Designing a nanobody against SirA

The target is the response regulator SirA from Endozoicomonas, possibly a single domain of it.

Target sequence: MIEVDVELDLKGMSCPMPLLKAKQALSKMNQGEVLRVQATDPGSVRDFACFARISGHKLLASDDTAGVFVFTLEHK

Starting nanobody, numbered sequentially rather than by an antibody scheme: EVQLVESGGGLVQPGRSLTLSCAASGFTVSDYIMGWYRQAPGKQRELVAAIVDEDTYYADSVKGRFTISRDNAKNSIYLQMNSLRPEDTALYYCAADNILTKTFYWGQGTQVTVSS

Computed backbone of the complex, before any changes:
């Protein structure tokens, strides 16, 4: 079970707001801490994958259940 | 104690430029997602531009024409609007958003009208 340090419910928000809020949260977190984000805009899937690759934060999980996307990121 | 004060709106002809300013007090702009929103009559409010840390975002309709900037020393953000079109006519709002503290602040808005 992954221990989550910060959890954000961003369901109902349109791109780019889920990513912007995730970046804001990560900027206040320490190395190794885990962020979990829920979103419903399908554009978030590409946004978070690209962000993790470019930023160096680790995308531990990217799940889709009934239109709710759950992203789990570990701060570098 | 928190204030966002917009200025720089006005009536301009198509193709001209305007610079909007937003001076913040009661909080530090670098700690927030700072943004410019606009709302035309009968339309939903839409995000125009945002800045968080070193990253900027622009709506497709303004990309290449508008530039958001932040001056941390003056605790302010700006929106440079070039090549203005009638479709840019709207009430423009400065906003500050911090998800961790669950705070969101709006300014009162400044009117931009682009008309012949």
């Amino acid at each position: 079970m992954i221990e989550v340090d910060v959890e954000l419910d961003l369901k109902g928000m349109s791109c780019p707001m889920p990513l912007l809020k995730a970046k804001q949260a990560l900027s206040k977190m320490n190395q190794g801490e885990v962020l979990r984000v829920q979103a419903t805009d399908p554009g978030s899937v590409r946004d978070f994958a690209c962000f993790a690759r470019i930023s160096g934060h680790k995308l531990l999980a990217s799940d889709d259940t009934a239109g709710v996307f759950v992203f789990t990121l570990e701060h570098k | 104690e928190v204030q966002l004060v917009e200025s720089g709106g006005g009536l301009v002809q198509p193709g001209r430029s305007l610079t909007l300013s937003c001076a913040a007090s009661g909080f530090t702009v670098s700690d927030y997602i700072m943004g410019w929103y606009r709302q035309a009559p009968g339309k939903q409010r839409e995000l125009v531009a945002a800045i968080v840390d070193e990253d900027t975002y622009y709506a497709d309709s303004v990309k290449g024409r508008f530039t958001i900037s932040r001056d941390n020393a003056k605790n302010s953000i700006y929106l440079q609007m070039n090549s203005l079109r009638p479709e840019d006519t709207a009430l423009y709002y400065c906003a500050a958003d911090n998800i961790l503290t669950k705070t969101f602040y709006w300014g009162q808005g400044t009117q931009v009208t682009v008309s012949s």

Every structure and effect described here comes from a computer model's assessment of the interface, not from measurement.

What does N98V do in the binder's CDR3 loop, where Asn98 only grazes the target's Gln24?

Prediction: Predicted binding is reduced, and the starting nanobody remains the incumbent, the best design so far. The model cannot place this candidate on the target with confidence. Asn98 has little direct contact to lose, so a wholly nonpolar side chain may suit the loop itself poorly.

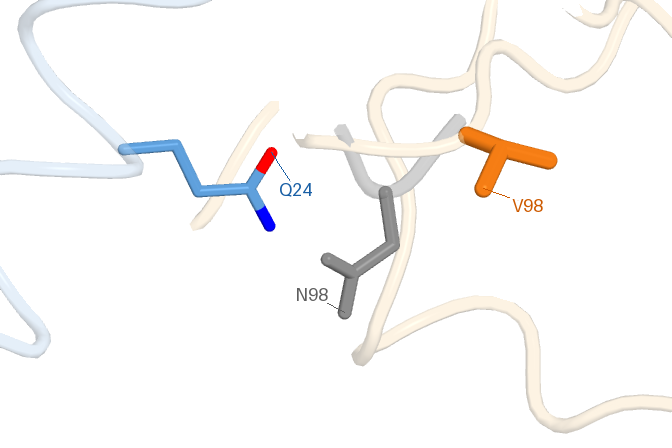
N98V beside the target's Gln24, with the old side chain in gray, the new one in orange and the target in blue. In every panel, a dashed line is a polar contact in that particular model; the description keeps to bonds found in a majority of the models.

What if the same Asn98, with its faint contact to the target's Gln24, becomes histidine through N98H?

Prediction: Predicted binding is essentially unchanged, and the mutation is not kept. His98 rests against the target's Lys28, while the binder's Asp31 loses its salt bridge to that lysine. The gain and the loss may cancel.

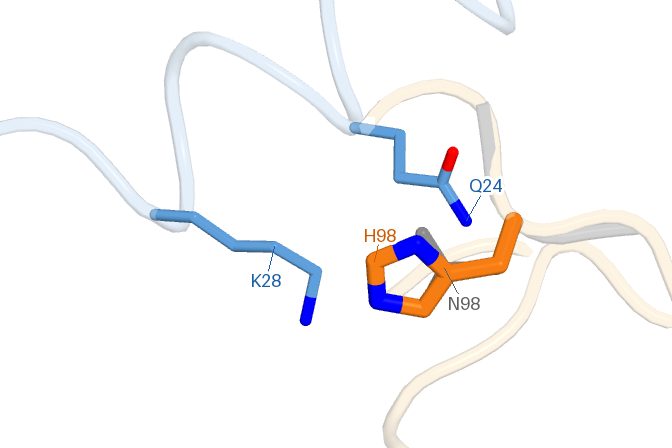
N98H with the target's Gln24 and Lys28.

How does N98S fare, putting a smaller polar side chain where Asn98 brushes the target's Gln24?

Prediction: This candidate leaves predicted binding about the same, so the incumbent stays. Ser98 is just as marginal a partner for Gln24, and an added contact between the binder's Asp55 and the target's Lys23 brings no evident benefit.

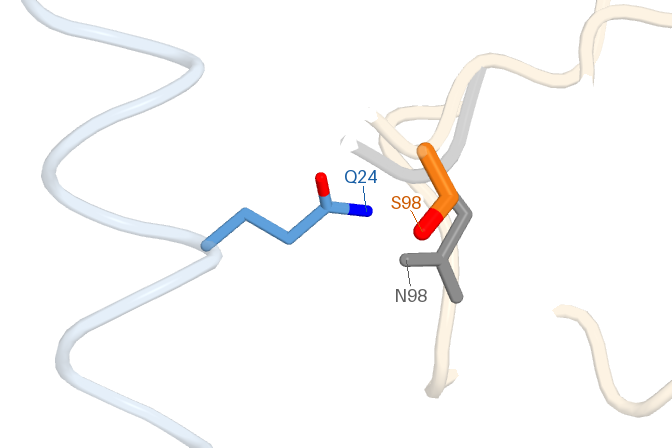
N98S next to the target's Gln24.

Asp97 in CDR3 forms a salt bridge with the target's Lys21 and a backbone hydrogen bond to its Gln24. What follows from D97T?

Prediction: Predicted binding is improved, and this candidate becomes the incumbent. Thr97 hydrogen-bonds to Lys21 and lies against it. The backbones of the binder's Asn98 and Thr101 now bond to that lysine too, and the binder's Ile99 takes over from Leu100 in touching the target's Ala25. The salt bridges from the binder's Asp31 and Asp55 to the target's Lys28 and Lys23 disappear. A plausible reading is that threonine lets the loop close around Lys21, which outweighs the lost charge pairs.

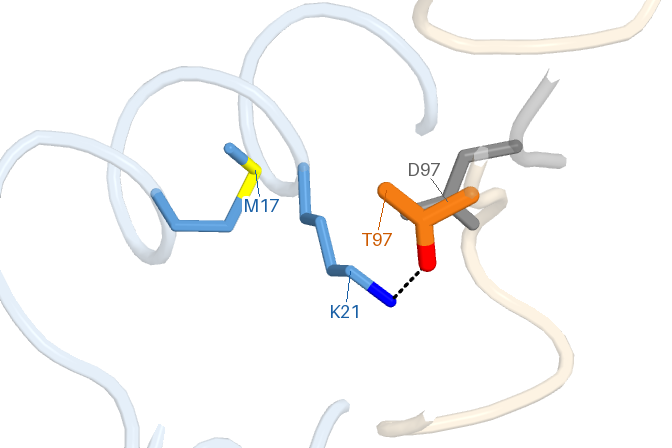
D97T with the target's Met17 and Lys21.

With Thr97 in place, Asp55 in CDR2 hardly reaches the target's Lys23. What happens when D55N removes its charge?

Prediction: The mutation reduces predicted binding and is dropped. Asn55 makes no consistent contact with the target. Opposite charges attract even without a close salt bridge, so aspartate may be useful near this lysine-rich helix.

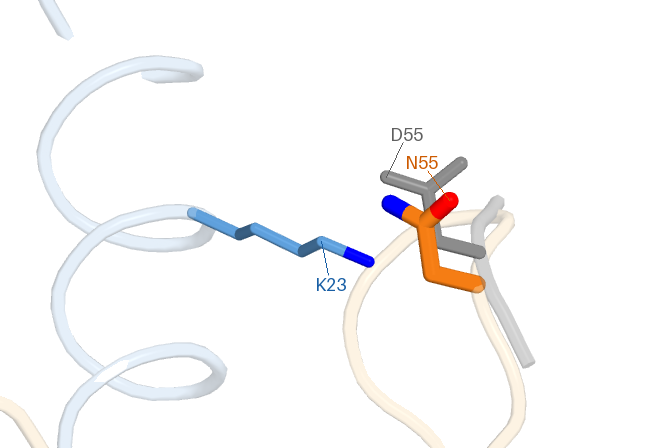
D55N near the target's Lys23.

Ile33 in CDR1 sits against Met17, Leu20, Lys21 and Gln24 on the target's helix. What is the effect of I33E?

Prediction: Predicted binding is greatly reduced, and Ile33 stays. No reliable bound arrangement emerges. Despite the nearby lysine, this patch offers largely nonpolar surface, and burying a carboxylate there probably costs more in lost hydration than any charge pairing repays.

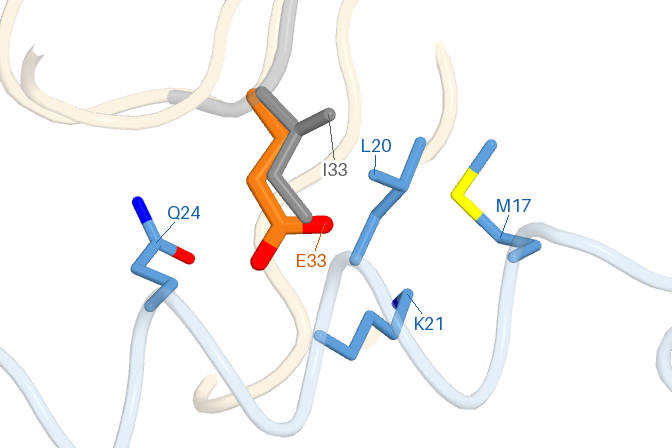
I33E laid onto the earlier design's pose, with the target's Met17, Leu20, Lys21 and Gln24.

Tyr57 in CDR2 leans on Pro16, in a loop of the target. What comes of Y57F, which removes only the hydroxyl?

Prediction: Predicted binding is reduced, so the incumbent keeps tyrosine. Phe57 still meets Pro16, and the contacts do not explain the difference. The hydroxyl might help through interactions with water or by orienting the ring.

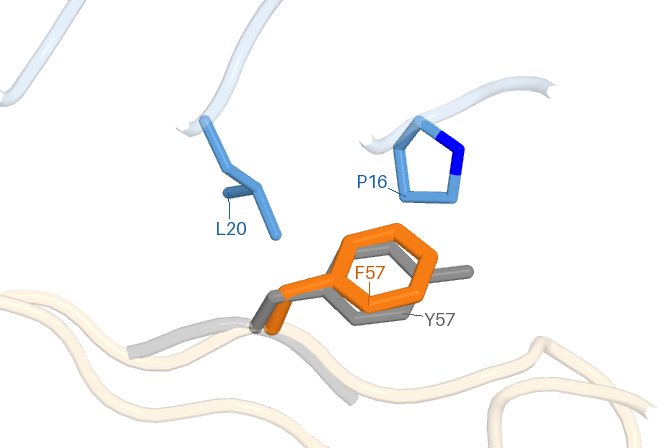
Y57F with the target's Pro16 and Leu20.

Lys102 in CDR3 lies along the target's Asp9 and Leu10, forms a salt bridge with Asp9 and hydrogen-bonds to the backbone of the target's Lys11. How does K102N compare?

Prediction: This candidate has reduced predicted binding and is set aside. Asn102 only skims the target's Asp9, Leu10, Met13 and Lys21, and the binder's Phe104 loses contact with Met13. Asparagine apparently lacks the reach and charge to replace lysine here.

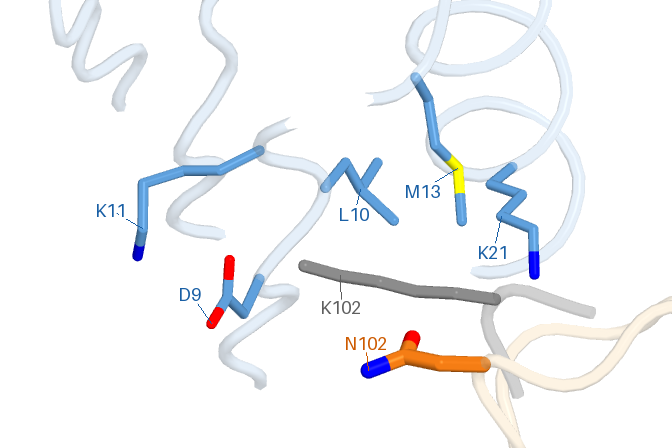
K102N among the target's Asp9, Leu10, Lys11, Met13 and Lys21.

And K102Y, which puts an aromatic ring where Lys102 engages the target's Asp9, Leu10 and Lys11?

Prediction: Predicted binding is sharply reduced, and Lys102 is retained. The model settles on no trustworthy placement. Tyrosine has length but cannot form the salt bridge, and its rigid ring may fit poorly where a flexible chain lies.

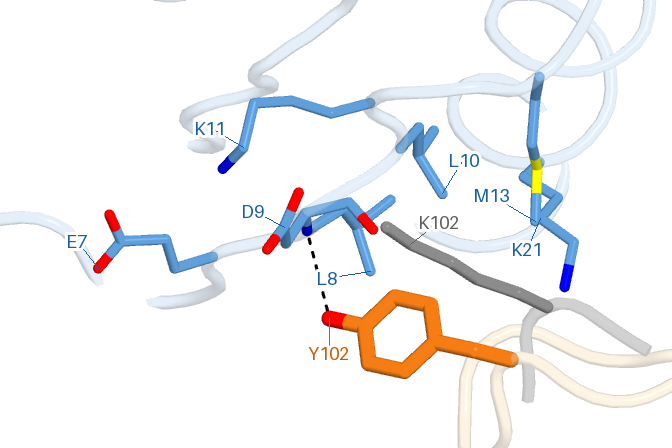
K102Y with nearby target residues, including Asp9, Leu10, Lys11 and Met13.

What does Y57M do, exchanging the binder's ring against the target's Pro16 for a flexible nonpolar chain?

Prediction: The result is reduced predicted binding, with the incumbent unaltered. The candidate's position on the target is uncertain. Aromatic rings stack well on proline, but since phenylalanine also falls short, the site seems to favor the ring and hydroxyl together.

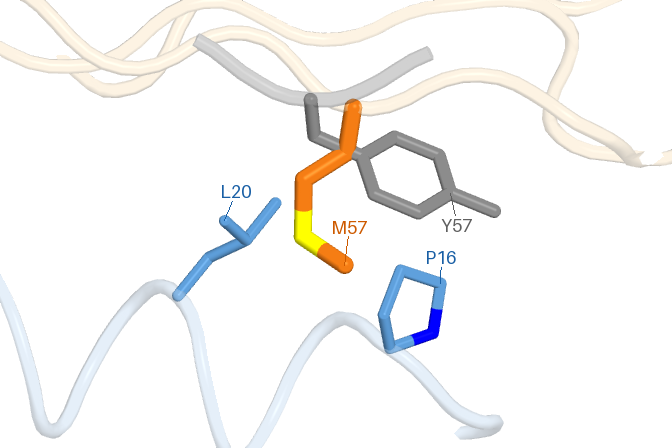
Y57M beside the target's Pro16 and Leu20.

In CDR3, Asn98 and Thr101 bond through their backbones to the target's Lys21, and Phe104 covers its Met13 and Met17. What happens with N98E, T101E and F104V together?

Prediction: Predicted binding is greatly reduced, and none of these mutations is carried forward. The complex cannot be modelled with confidence. The glutamates might repel each other and distort the loop, and valine might leave the methionines uncovered, but the candidate does not separate these effects.

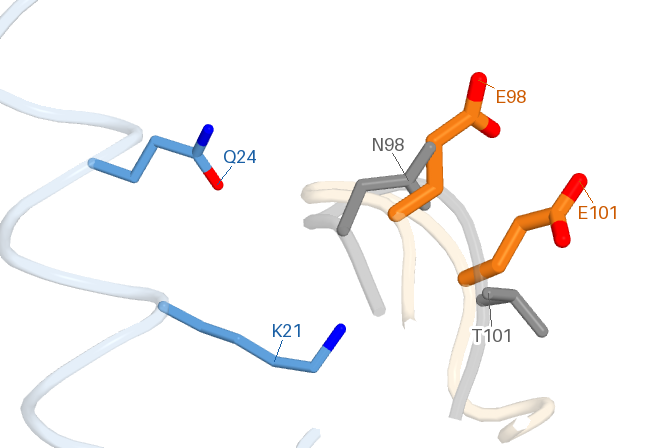
N98E and T101E with the target's Lys21 and Gln24.

How does I33N fare, placing a neutral amide where the binder's Ile33 meets the target's Met17, Leu20, Lys21 and Gln24?

Prediction: Predicted binding is strongly reduced, and the incumbent stands. As with glutamate, there is no dependable bound structure. That charged and neutral polar replacements both do so poorly suggests that nonpolar packing is what this position supplies.

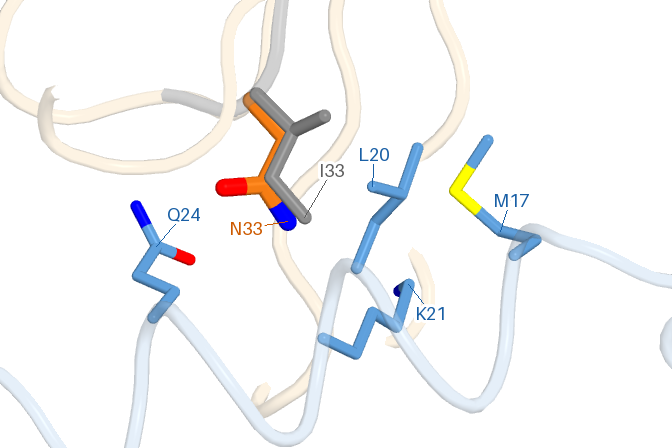
I33N superimposed on the earlier design's pose, beside the target's Met17, Leu20, Lys21 and Gln24.

The backbones of the binder's Asn98 and Thr101 bond to the target's Lys21, while Ile99 contacts the target's Lys21, Gln24 and Ala25 and makes a backbone hydrogen bond to Gln24. What do N98T, I99S and T101S do together?

Prediction: Together they improve predicted binding, and all three join Thr97 in the new incumbent. Each new residue keeps its predecessor's contacts, while the binder's Phe104 loses touch with the target's Met13. The contacts therefore do not account for the gain, and no single mutation can take the credit. The loop may simply adopt its bound shape more readily.

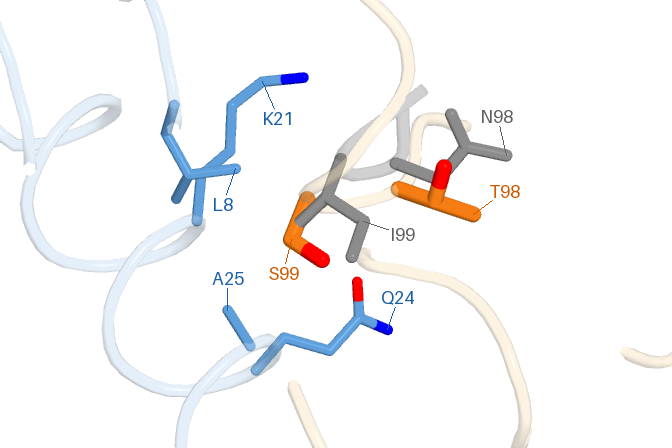
I99S and N98T with the target's Leu8, Lys21, Gln24 and Ala25.

Asp53 in CDR2 hydrogen-bonds to the target's Ser27. What is the effect of D53Y?

Prediction: Predicted binding is reduced, so Asp53 remains. Tyr53 preserves a hydrogen bond to Ser27 and adds packing against the target's Gln24 and Ser27, so lost contact is not the explanation. A small, negatively charged residue may be better suited to the neighborhood of the target's Lys23 and Lys28.

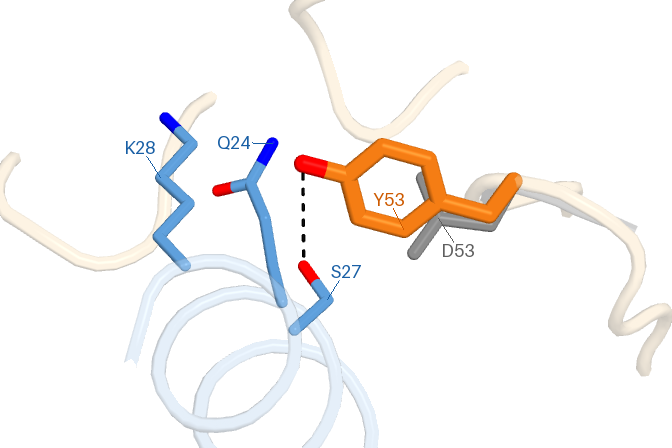
D53Y near the target's Gln24, Ser27 and Lys28.

The binder's Thr97 hydrogen-bonds to the target's Lys21. What if T97V swaps its hydroxyl for a methyl group?

Prediction: The swap greatly reduces predicted binding and is rejected. Val97 touches Lys21 but makes no hydrogen bond to it. Because valine and threonine have nearly the same shape, the comparison points to the hydroxyl: an enclosed lysine amino group likely needs an oxygen partner here, which the original aspartate also offers.

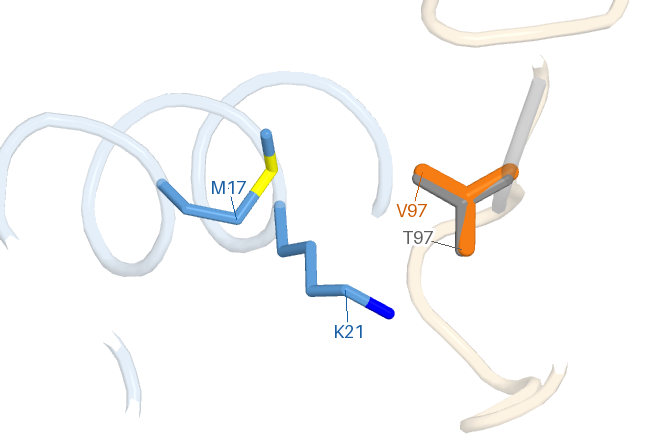
T97V beside the target's Met17 and Lys21.

Ser99 in CDR3 lies against the target's Lys21, Gln24 and Ala25, with a backbone hydrogen bond to Gln24. How does S99Q compare?

Prediction: Predicted binding is reduced, and the incumbent keeps serine. Gln99 retains all those interactions and also reaches the target's Lys28, so the contacts offer no clear reason for the decline.

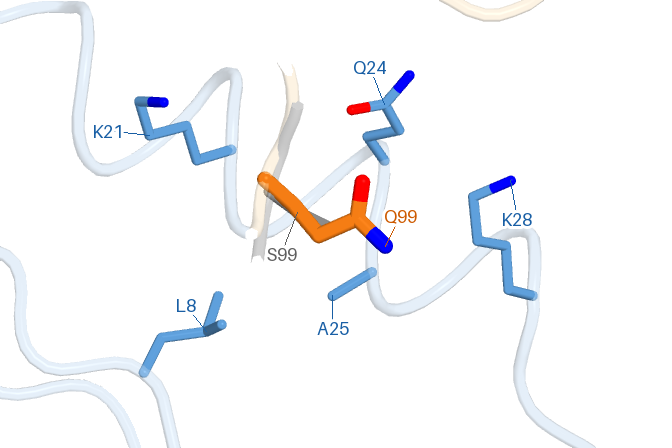
S99Q among the target's Leu8, Lys21, Gln24, Ala25 and Lys28.

Tyr32 in CDR1 makes only glancing contact with the target's Gln24. What does Y32F do?

Prediction: Predicted binding is practically unchanged, and the mutation is not adopted. Phe32 is equally peripheral to Gln24. This hydroxyl appears dispensable, in contrast to the one on the binder's Tyr57.

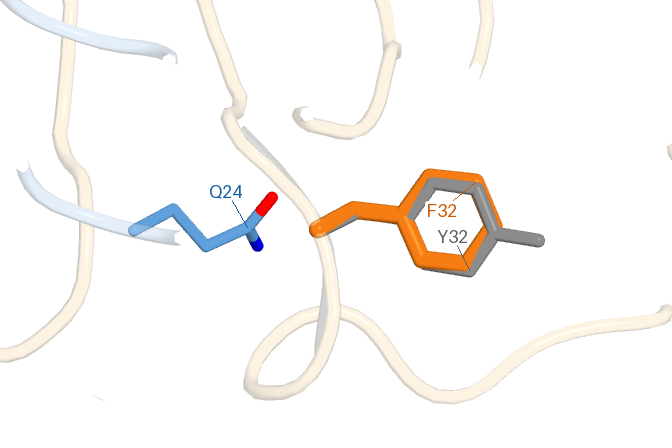
Y32F next to the target's Gln24.

What about S99R, which puts a long, positive side chain where the binder's Ser99 meets the target's Lys21, Gln24 and Ala25?

Prediction: Predicted binding is improved, making this candidate the incumbent. Arg99 keeps those contacts and the backbone bond to Gln24, and extends to the target's Leu8 and Lys28. The binder's Phe104 also regains the target's Met13. The broader packing may outweigh the repulsion expected from nearby Lys28. Length alone seems insufficient, since glutamine reaches Lys28, though not Leu8, and does worse than serine.

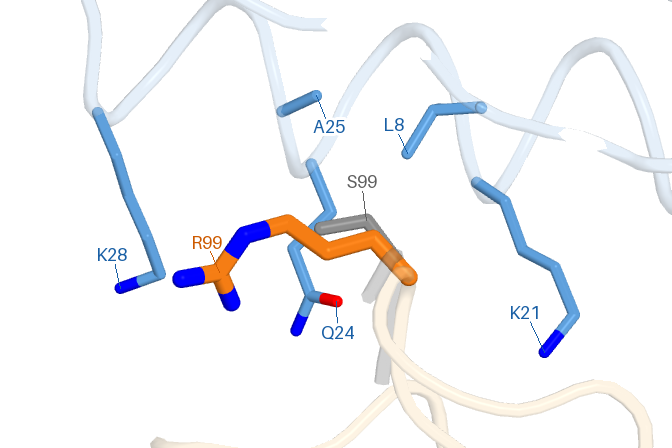
S99R with the target's Leu8, Lys21, Gln24, Ala25 and Lys28.

Which design is best overall?

It is the candidate carrying D97T, N98T, I99R and T101S relative to the start, all in CDR3. Its predicted binding is greatly improved over that of the starting nanobody, and its interface is modelled with confidence.

Final sequence: EVQLVESGGGLVQPGRSLTLSCAASGFTVSDYIMGWYRQAPGKQRELVAAIVDEDTYYADSVKGRFTISRDNAKNSIYLQMNSLRPEDTALYYCAATTRLSKTFYWGQGTQVTVSS

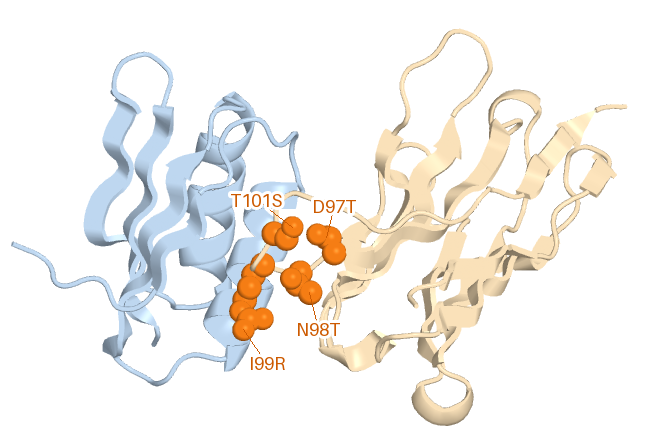
The whole final complex, with the target in pale blue, the binder in pale orange and the side chains that differ from the start as orange spheres.

What does this target want from a binder?

The predictions favor a CDR3 that surrounds the target's Lys21 with hydrogen-bond partners: the hydroxyl of Thr97 and the backbones of binder positions 98 and 101. At 97, threonine is preferred to aspartate and strongly preferred to valine. Thr98 and Ser101 are supported only as part of a combined change. At 99 the favored residue is arginine, spanning the target's Leu8 and its helix from Lys21 to Lys28.

Around that center, the predictions favor keeping the binder's nonpolar Ile33 against the helix, the long, positive Lys102 by the target's Asp9, and Tyr57 on the target's Pro16. Aspartates at binder positions 53 and 55 are preferred to the neutral replacements tried. The binder's Leu47 and Phe104 cover the target's Pro16 and nearby methionines, respectively, though neither is tested alone.

The changes to avoid most, by these predictions, are a polar residue at binder position 33, a nonpolar one at 97, an aromatic ring at 102, and glutamates at 98 and 101 combined with valine at 104. Added contact is no guarantee either: Tyr53 and Gln99 both touch more of the target yet reduce predicted binding.